The target was UPF0302 protein EV207_102120 from Bacillales, possibly a single domain of it: MEQIISVNEKRDFLKWFLNRFHLKSRECVWLLNYCISDDHLLSLFRFVDNIHGCTRSMVISEKSVSDKAFEYHKRHVTTDDPEKAFHDIRLNQEEPIFVQVNFSSPYRTPEYVGVLEDNPFCHKTVHDRFGEEADKIILKAEEKYLRETLNKEIDKALDEGDKETFEKLTNKLKMLNILD

The starting binder was a nanobody (VHH) of 126 residues: QVQLVESGGGLVQAGGSLRLSCAVSGRTFSDYAMGWFRQAPGKEREFVAGINLFGDKTYVADSAKGRFTISRDNAKNSVYLQMDSLKPEDTALYYCAALIGFSSTIRTGDDPYDYWGQGTQVTVSS

Predicted complex (target, then binder):
């Protein structure tokens, strides 16, 4: 059974990271410090070594690595703008955020290893063997499940006469169709 | 939970100077972009000056450009408005306002600002 990772362990890792490394943008430093100061926000962070298949994710890279400085992803929307990420995080505090932090020699760092979790969307052996093909299959299956769930909830909203929920869910479905 | 308290207002003769201060409490001051607004009797509240949370971008409304300067001191949790060459038309109730987070531009409308002070009166006599 996986060990429960405390908010204090997550805070200690991020404080160590910010003290040890320089980020490419001060906006990212500010965003991390904002999250460090809030136990509930920080409890949403789940640190992973890759974000493949995650529905809500963040990539943060220190200055000396070649990886992208910052990226925030939620559903099918991706942004490299920390301001947009900040506003989404402030308004959406119910879902976990899978965080990939890029720096030199991560597996030699006890603070990082102590907070690192398996990515629940990528830990299967079949997935590892097929690489990009496995990722595409998982994304299609996840999209199929999402569409089926939305259609069931849309039907329920129609049966119950819940106009507000019906409009909200049909707009979500329209957005999925557009992105196809 | 966040409180803004303005001070430094008063009566001053035209051509004089005043320095307004706004002390911020309740949450980390460095999280806020800050603005000064003013409202004269019978007029709508208008933007005067703003400063981003990092302190390196400022914007001053055209009516005050060259006369007013905004600054901040994160160690004192305070933002300042230095008002020089004051005119009778600067007479107003001056409000401090705070906006959490950052933006590429200084926000000049009321709607973005999360917190407001009670205001400090500035009266400029001729």
């Amino acid at each position: 059974m996986e060990q429960i990772i405390s908010v204090n362990e997550k805070r200690d890792f991020l404080k160590w990271f910010l003290n040890r490394f320089h980020l490419k943008s001060r906006e990212c430093v500010w965003l991390l410090n904002y999250c460090i100061s809030d136990d509930h926000l920080l409890s949403l962070f789940r640190f992973v070594d890759n974000i493949h298949g995650c529905t809500r994710s963040m990539v943060i890279s220190e200055k000396s690595v070649s990886d992208k400085a910052f990226e925030y992803h939620k559903r099918h929307v991706t942004t490299d703008d920390p301001e947009k990420a900040f506003h989404d995080i402030r308004l959406n505090q119910e879902e976990p955020i899978f965080v990939q932090v890029n720096f030199s020699s991560p597996y030699r760092t006890p603070e990082y290893v102590g907070v690192l979790e398996d990515n629940p969307f990528c830990h299967k052996t079949v997935h590892d063997r097929f690489g990009e093909e496995a990722d595409k299959i998982i994304l299609k299956a996840e999209e199929k499940y999402l569409r089926e769930t939305l259609n069931k909830e849309i039907d329920k909203a129609l049966d119950e006469g819940d106009k507000e929920t019906f409009e909200k869910l049909t707009n979500k479905l329209k957005m999925l169709n557009i992105l196809d | 939970q966040v409180q803004l308290v303005e001070s430094g207002g008063g009566l001053v003769q035209a051509g004089g100077s005043l320095r307004l201060s706004c002390a911020v409490s309740g949450r980390t001051f460095s999280d806020y972009a800050m603005g000064w607004f003013r409202q004269a009797p019978g007029k709508e509240r208008e933007f005067v000056a703003g400063i981003n949370l990092f302190g390196d971008k400022t914007y001053v409304a055209d009516s005050a450009k060259g006369r007013f300067t905004i600054s901040r001191d994160n160690a004192k949790n305070s933002v300042y408005l230095q008002m020089d060459s004051l005119k009778p038309e600067d007479t107003a109730l001056y409000y401090c306002a705070a906006l959490i987070g950052f933006s590429s531009t200084i926000r000049t409308g009321d709607d973005p600002y999360d917190y407001w002070g009670q205001g400090t009166q500035v009266t400029v006599s001729s």

The site lay on the target's helices, with Arg26, Glu27, Trp30 and Tyr34 in one stretch and Pro82, Glu83, Phe86, His87 and Arg90 in another, an aromatic surface mixed with charges of both signs. At the outset, the nanobody's CDR1 met target Trp30 and Tyr34, its CDR2 covered Arg26, Glu27 and Trp30, and its CDR3 reached both stretches. Numbering is sequential along each chain and follows no antibody scheme.

Every structure and effect described here came from a computational prediction, and none was measured. Each mutant was made from the best design so far, the incumbent, and compared with it.

## Mutant 1: Ser103Gly

Ser103, in the binder's CDR3, only grazed the target's Glu83. The binder bearing Ser103Gly was predicted to underperform the incumbent, and the starting design was kept. The mutant had no reliable placement on the target. With so little contact to lose, the cost may have come from glycine's extra backbone freedom, which makes a loop harder to order.

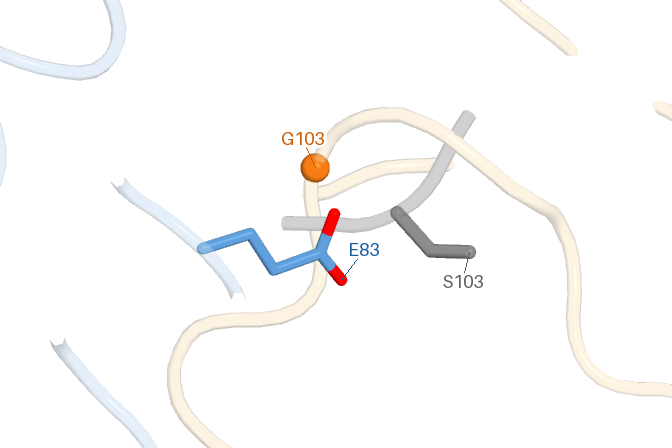
Ser103Gly beside target Glu83, with the old side chain in gray, the new residue in orange and the target in blue. In every panel, a dashed line is a polar contact in that particular model; only those that persist from model to model count as bonds in the text.

## Mutant 2: Gly101Leu

Gly101, also in CDR3, lay lightly against the target's Trp30 and Phe86. The Gly101Leu variant lost predicted affinity and was set aside. No convincing complex emerged. A glycine this close to aromatic rings may leave no room for a side chain, or may adopt backbone angles that leucine finds costly.

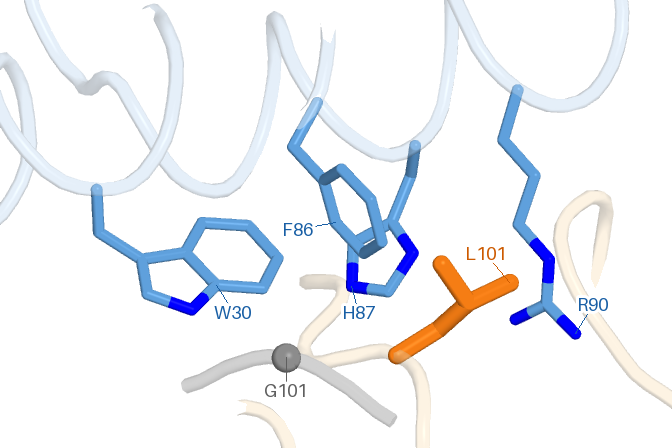
Gly101Leu laid onto the earlier design's pose, with target Trp30, Phe86, His87 and Arg90.

## Mutant 3: Asp31Glu and Ser103Leu

In the binder's CDR1, Asp31 rested against the target's Trp30 and hydrogen-bonded to it, while Ser103 made its glancing contact with target Glu83. In the modelled complex, the variant with both Asp31Glu and Ser103Leu bound more favorably than the incumbent, and it took over.

Glu31 lost the hydrogen bond but lay against both Trp30 and Tyr34. Leu103 nestled among the target's Glu27, Trp30 and Glu83, and its backbone hydrogen-bonded to Glu83. Its neighbors rearranged too: binder Phe102 left target Glu27, Trp30 and Pro82 for His87, the backbone of binder Gly101 formed a hydrogen bond to His87, and binder Phe54 gained contact with Trp30. Leucine seemed to have taken over much of the surface that Phe102 had covered, though this mutant alone could not divide the credit between the replacements.

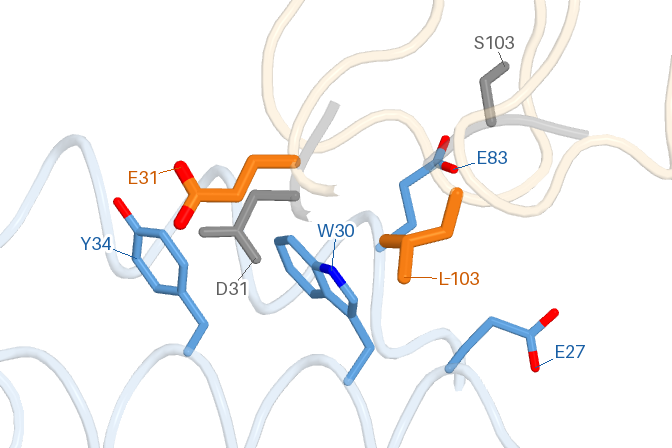
Asp31Glu and Ser103Leu with target Glu27, Trp30, Tyr34 and Glu83.

## Mutant 4: Ile100Leu

In the new incumbent, Ile100 of CDR3 leaned on the target's Arg90. With Ile100Leu in place, the binder was expected to bind much worse, so isoleucine stayed. The mutant could not be positioned with confidence. The replacement only moves a branch one carbon farther from the backbone, and the contacts did not explain so large an effect. Perhaps the loop, as then arranged, could not accommodate the new shape.

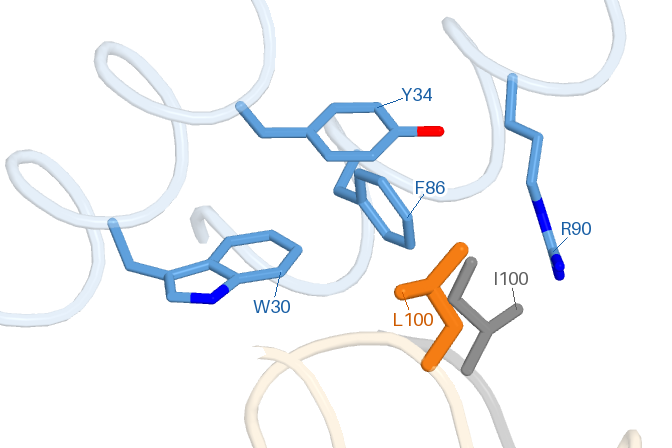
Ile100Leu with target Trp30, Tyr34, Phe86 and Arg90.

## Mutant 5: Phe54His

Phe54, in the binder's CDR2, lay across the target's Arg26, Glu27 and Trp30. The binder bearing Phe54His fell far short of the incumbent in the prediction and was dropped. Its binding mode was left uncertain. Histidine keeps a flat ring but is smaller and more polar, so it was probably a poor cover for the tryptophan and the aliphatic stems of the charged residues.

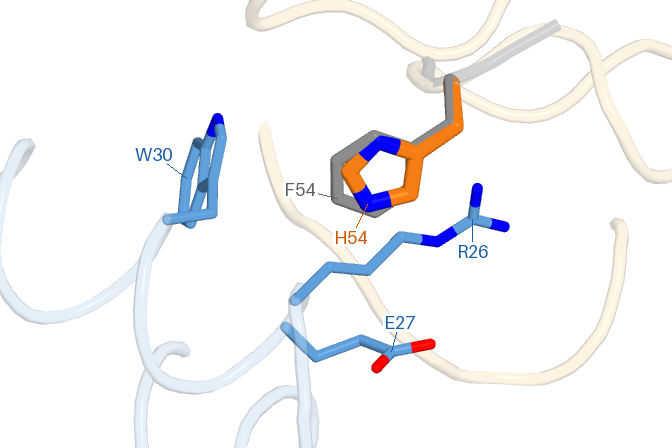
Phe54His laid onto the earlier design's pose, with target Arg26, Glu27 and Trp30.

## Mutant 6: Leu103Ser

This replacement restored the binder's original serine while keeping Glu31. Leu103 had been sitting among the target's Glu27, Trp30 and Glu83, with its backbone bonded to Glu83. The Leu103Ser variant lost affinity in the model, and leucine was retained.

Serine again only brushed Glu83. Binder Phe102 swung back from target His87 to Glu27, Trp30 and Pro82, and the hydrogen bonds from binder Gly101 to His87 and from binder Thr105 to Glu83 disappeared. This isolated the contribution of Leu103, which apparently both covered a nonpolar patch and set the loop in a position to make those bonds.

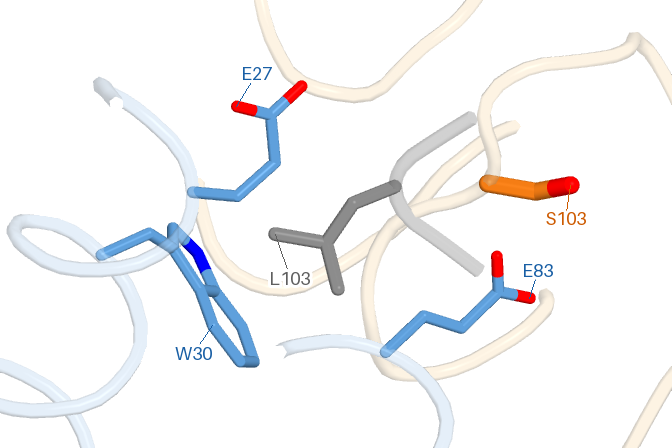
Leu103Ser with target Glu27, Trp30 and Glu83.

## Mutant 7: Leu103Gly

Here the same binder leucine, wedged against target Glu27, Trp30 and Glu83, was replaced by glycine. In the computed complex, the Leu103Gly variant bound far less favorably than the incumbent, which stood. No dependable pose was found. The predictions at this position ran from leucine down through serine to glycine, consistent with a need for nonpolar bulk and some backbone restraint.

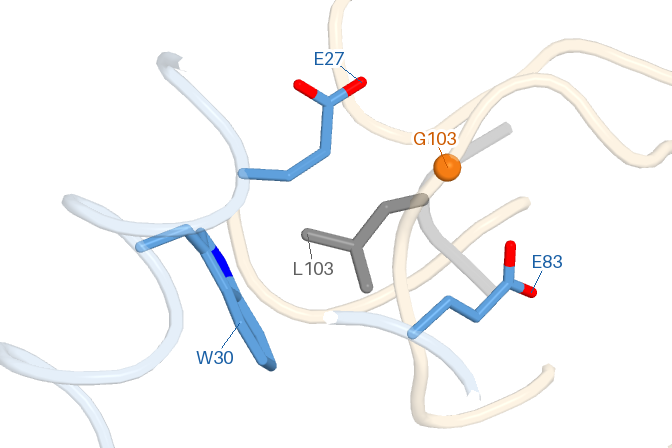
Leu103Gly with target Glu27, Trp30 and Glu83.

## Mutant 8: Phe102Gly

With leucine next door, the binder's Phe102 rested on the target's His87. Once Phe102Gly was in place, the binder was expected to bind better, and this mutant became the incumbent.

Gly102 itself scarcely reached target Glu83, and the gains came elsewhere. Binder Arg27 hydrogen-bonded to target Tyr34, binder Ser104 hydrogen-bonded to target Glu27, and binder Asp114 regained the salt bridge to target Arg90 seen in the starting design. Binder Glu31 lost touch with Trp30, and Thr105 gave up a hydrogen bond to Glu83. A reasonable reading is that the phenyl ring, displaced from its original seat, had become an obstacle, and that removing it let the loop settle.

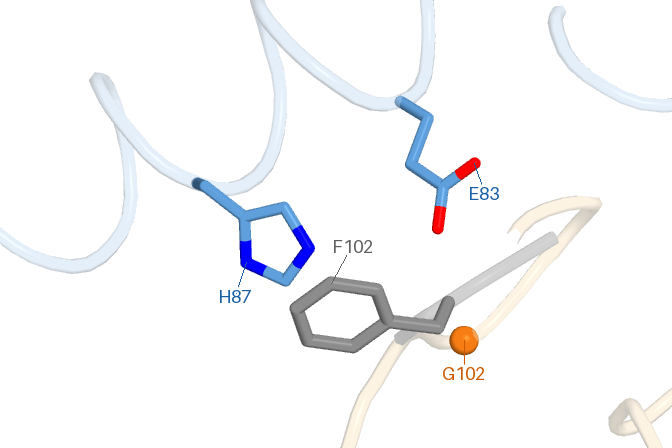
Phe102Gly with target Glu83 and His87.

## Mutant 9: Lys57Trp and Leu103Tyr

The binder's Lys57, in CDR2, had no persistent contact with the target, whereas its Leu103 still engaged target Glu27, Trp30 and Glu83. The binder bearing Lys57Trp and Leu103Tyr was predicted to underperform the incumbent by a wide margin, and neither replacement was kept. There was no trustworthy complex to inspect. Tyrosine may have been too long and rigid for the space that leucine filled, but neither change was tried alone, so the tryptophan could also have been responsible.

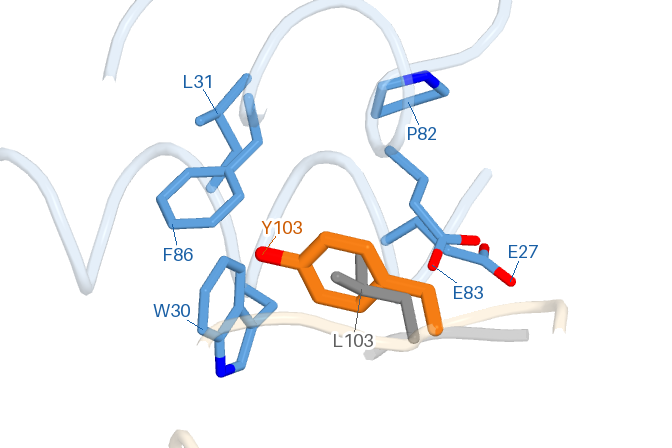
Leu103Tyr laid onto the earlier design's pose, with target Glu27, Trp30, Leu31, Pro82, Glu83 and Phe86.

## Mutant 10: Phe54Glu and Asp56Tyr

In the incumbent's CDR2, Phe54 lay against the target's Arg26 and Trp30, and Asp56 formed a salt bridge with that same arginine. The variant with Phe54Glu and Asp56Tyr suffered a large loss of predicted affinity and was discarded. It found no well-defined position on the target. The loop still carried an aromatic and an acid, but in exchanged places, which suggested that their exact positions mattered. Either replacement might have accounted for the loss.

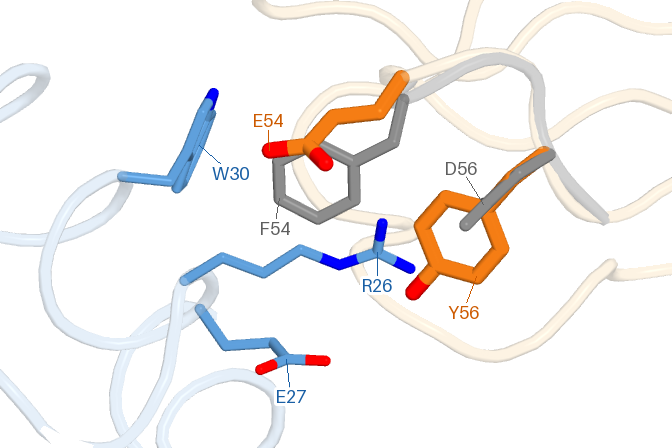
Phe54Glu and Asp56Tyr laid onto the earlier design's pose, with target Arg26, Glu27 and Trp30.

## Mutant 11: Asp56Asn

This time the binder's Asp56, the salt-bridge partner of target Arg26, was changed alone. In the modelled complex, the Asp56Asn variant bound much less favorably than the incumbent, and aspartate stayed. The docking again became uncertain. Asparagine has nearly the same size and shape and can still hydrogen-bond, so the negative charge was most likely what Arg26 required. The tyrosine tried here had lacked that charge too.

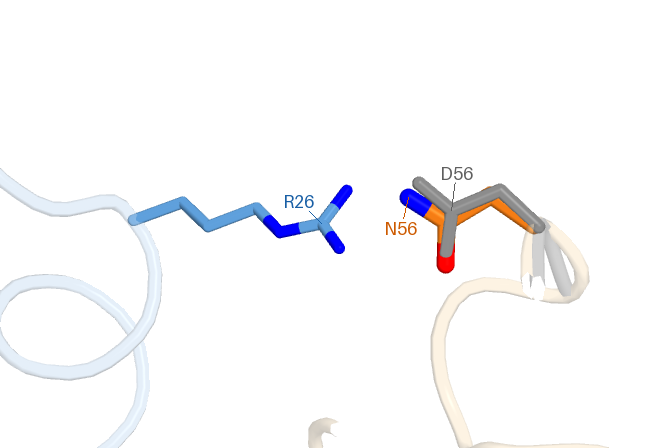
Asp56Asn laid onto the earlier design's pose, with target Arg26.

## Mutant 12: Phe54Glu

The binder's Phe54, lying on target Arg26 and Trp30, was now replaced with Asp56 left intact. With Phe54Glu in place, the binder was expected to bind far worse, and the incumbent was unchanged. No credible pose resulted. Glutamate might in principle have paired with Arg26, but it removed the ring and put an acid near the target's Glu27. Taken with the histidine mutant, this pointed to a need for a broad nonpolar face at position 54.

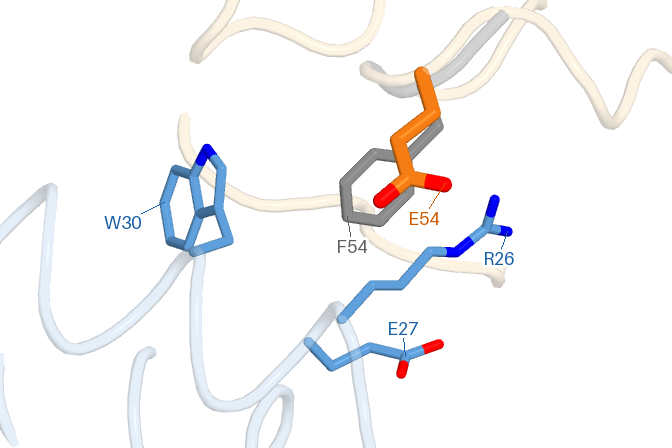
Phe54Glu laid onto the earlier design's pose, with target Arg26, Glu27 and Trp30.

## Mutant 13: Ile100Leu

This replacement recurred in a binder that now had glycine at 102, and in which Ile100 contacted the target's Tyr34, Phe86 and Arg90. The binder bearing Ile100Leu was predicted to outperform the incumbent and replaced it.

Leu100 touched the same target residues, and the hydrogen bond from binder Arg27 to Tyr34 was lost, so the contacts alone did not account for the gain. Leucine may simply have fitted the aromatic rings more snugly. The instructive comparison was with mutant 4, which differed only in having Phe102 and had fared very poorly. Removing that ring presumably gave the loop the room or freedom to seat a leucine.

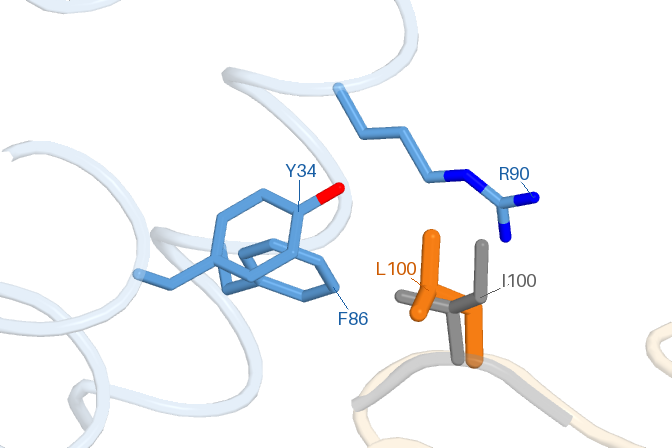
Ile100Leu with target Tyr34, Phe86 and Arg90.

## Mutant 14: Glu31Asp

By this stage the binder's Glu31 rested only on the target's Tyr34, and the replacement returned it to the starting residue. The Glu31Asp variant gained predicted affinity and became the incumbent.

Asp31 recovered both its packing against target Trp30 and its hydrogen bond to it, although binder Phe54 lost contact with that tryptophan. The shorter side chain probably held its carboxylate at a better distance from the indole NH. Glutamate may therefore have been only a passenger in mutant 3, though the loop had changed since then.

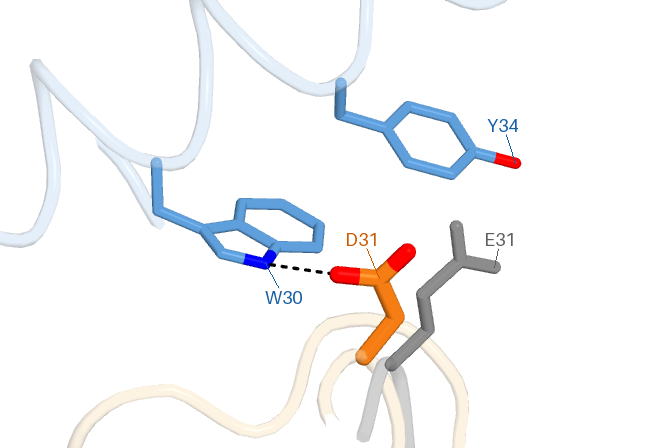
Glu31Asp with target Trp30 and Tyr34.

## Mutant 15: Thr105Gly

Thr105, in the binder's CDR3, hydrogen-bonded to the target's Glu83 through its backbone. In the computed complex, the Thr105Gly variant bound less favorably than the incumbent and was not adopted.

Gly105 made only marginal contact with Glu83, and binder Ser104 traded its hydrogen bond to target Glu27 for one to Glu83. Glycine has the backbone atoms needed for the lost bond, so threonine's branched side chain had probably helped by holding them in position.

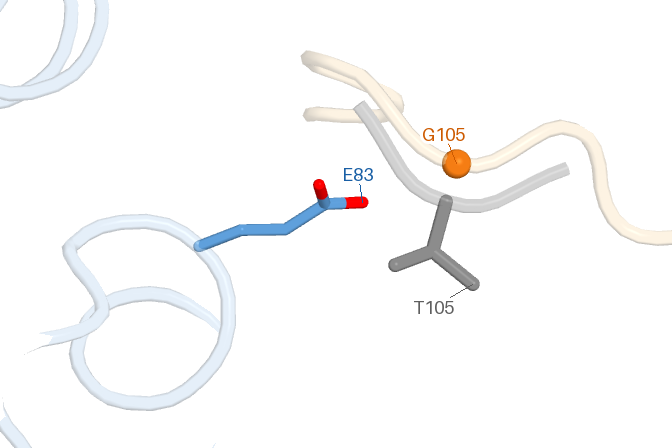
Thr105Gly with target Glu83.

## The resulting design

The best design overall was mutant 14: QVQLVESGGGLVQAGGSLRLSCAVSGRTFSDYAMGWFRQAPGKEREFVAGINLFGDKTYVADSAKGRFTISRDNAKNSVYLQMDSLKPEDTALYYCAALLGGLSTIRTGDDPYDYWGQGTQVTVSS

It differed from the start by Ile100Leu, Phe102Gly and Ser103Leu, all in CDR3. Its predicted binding was far better than that of the starting nanobody, and its interface was modelled with confidence.

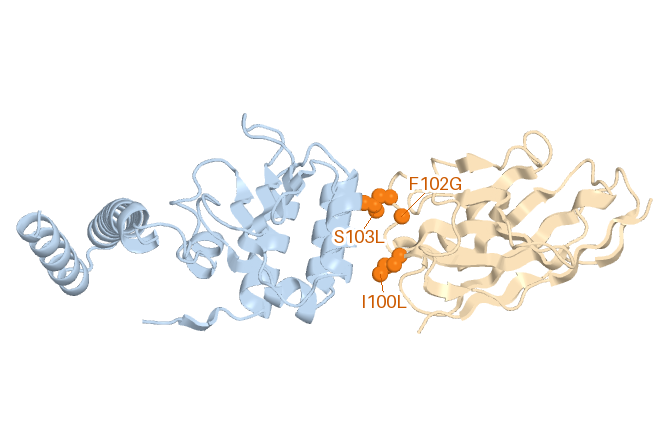
The whole final complex, with the target in pale blue, the binder in pale orange and the side chains that differ from the start as orange spheres.

## What this target wants from a binder

The predictions favored a CDR3 that combined medium-sized aliphatic side chains with well-placed backbone. Binder Leu103 covered target Glu27, Trp30 and Glu83, and Leu100 lay against Tyr34, Phe86 and Arg90. Between them, glycines were preferred at 101, whose backbone bonded to target His87, and at 102, where the benefit was seen with Leu103 already present. The backbones of binder residues 103 to 105 all bonded to target Glu83, and Ser104 also bonded to Glu27.

Around this loop, the models favored Asp31 for its hydrogen bond to target Trp30, a nonpolar ring at 54 against Arg26, and a negative charge at 56 to pair with that arginine. Binder Leu53 on Trp30 and the salt bridge from Asp114 to Arg90 also contributed contacts, but neither position was varied. Binder Lys57 ended up near the like charge of Arg26 and was never changed alone.

The predictions argued against polar residues at 54, a neutral residue at 56, bulk at 101, serine or glycine at 103, and glycine at 105. They also argued against judging CDR3 positions one at a time, since leucine at 100 was strongly disfavored with Phe102 present and preferred once that ring was gone.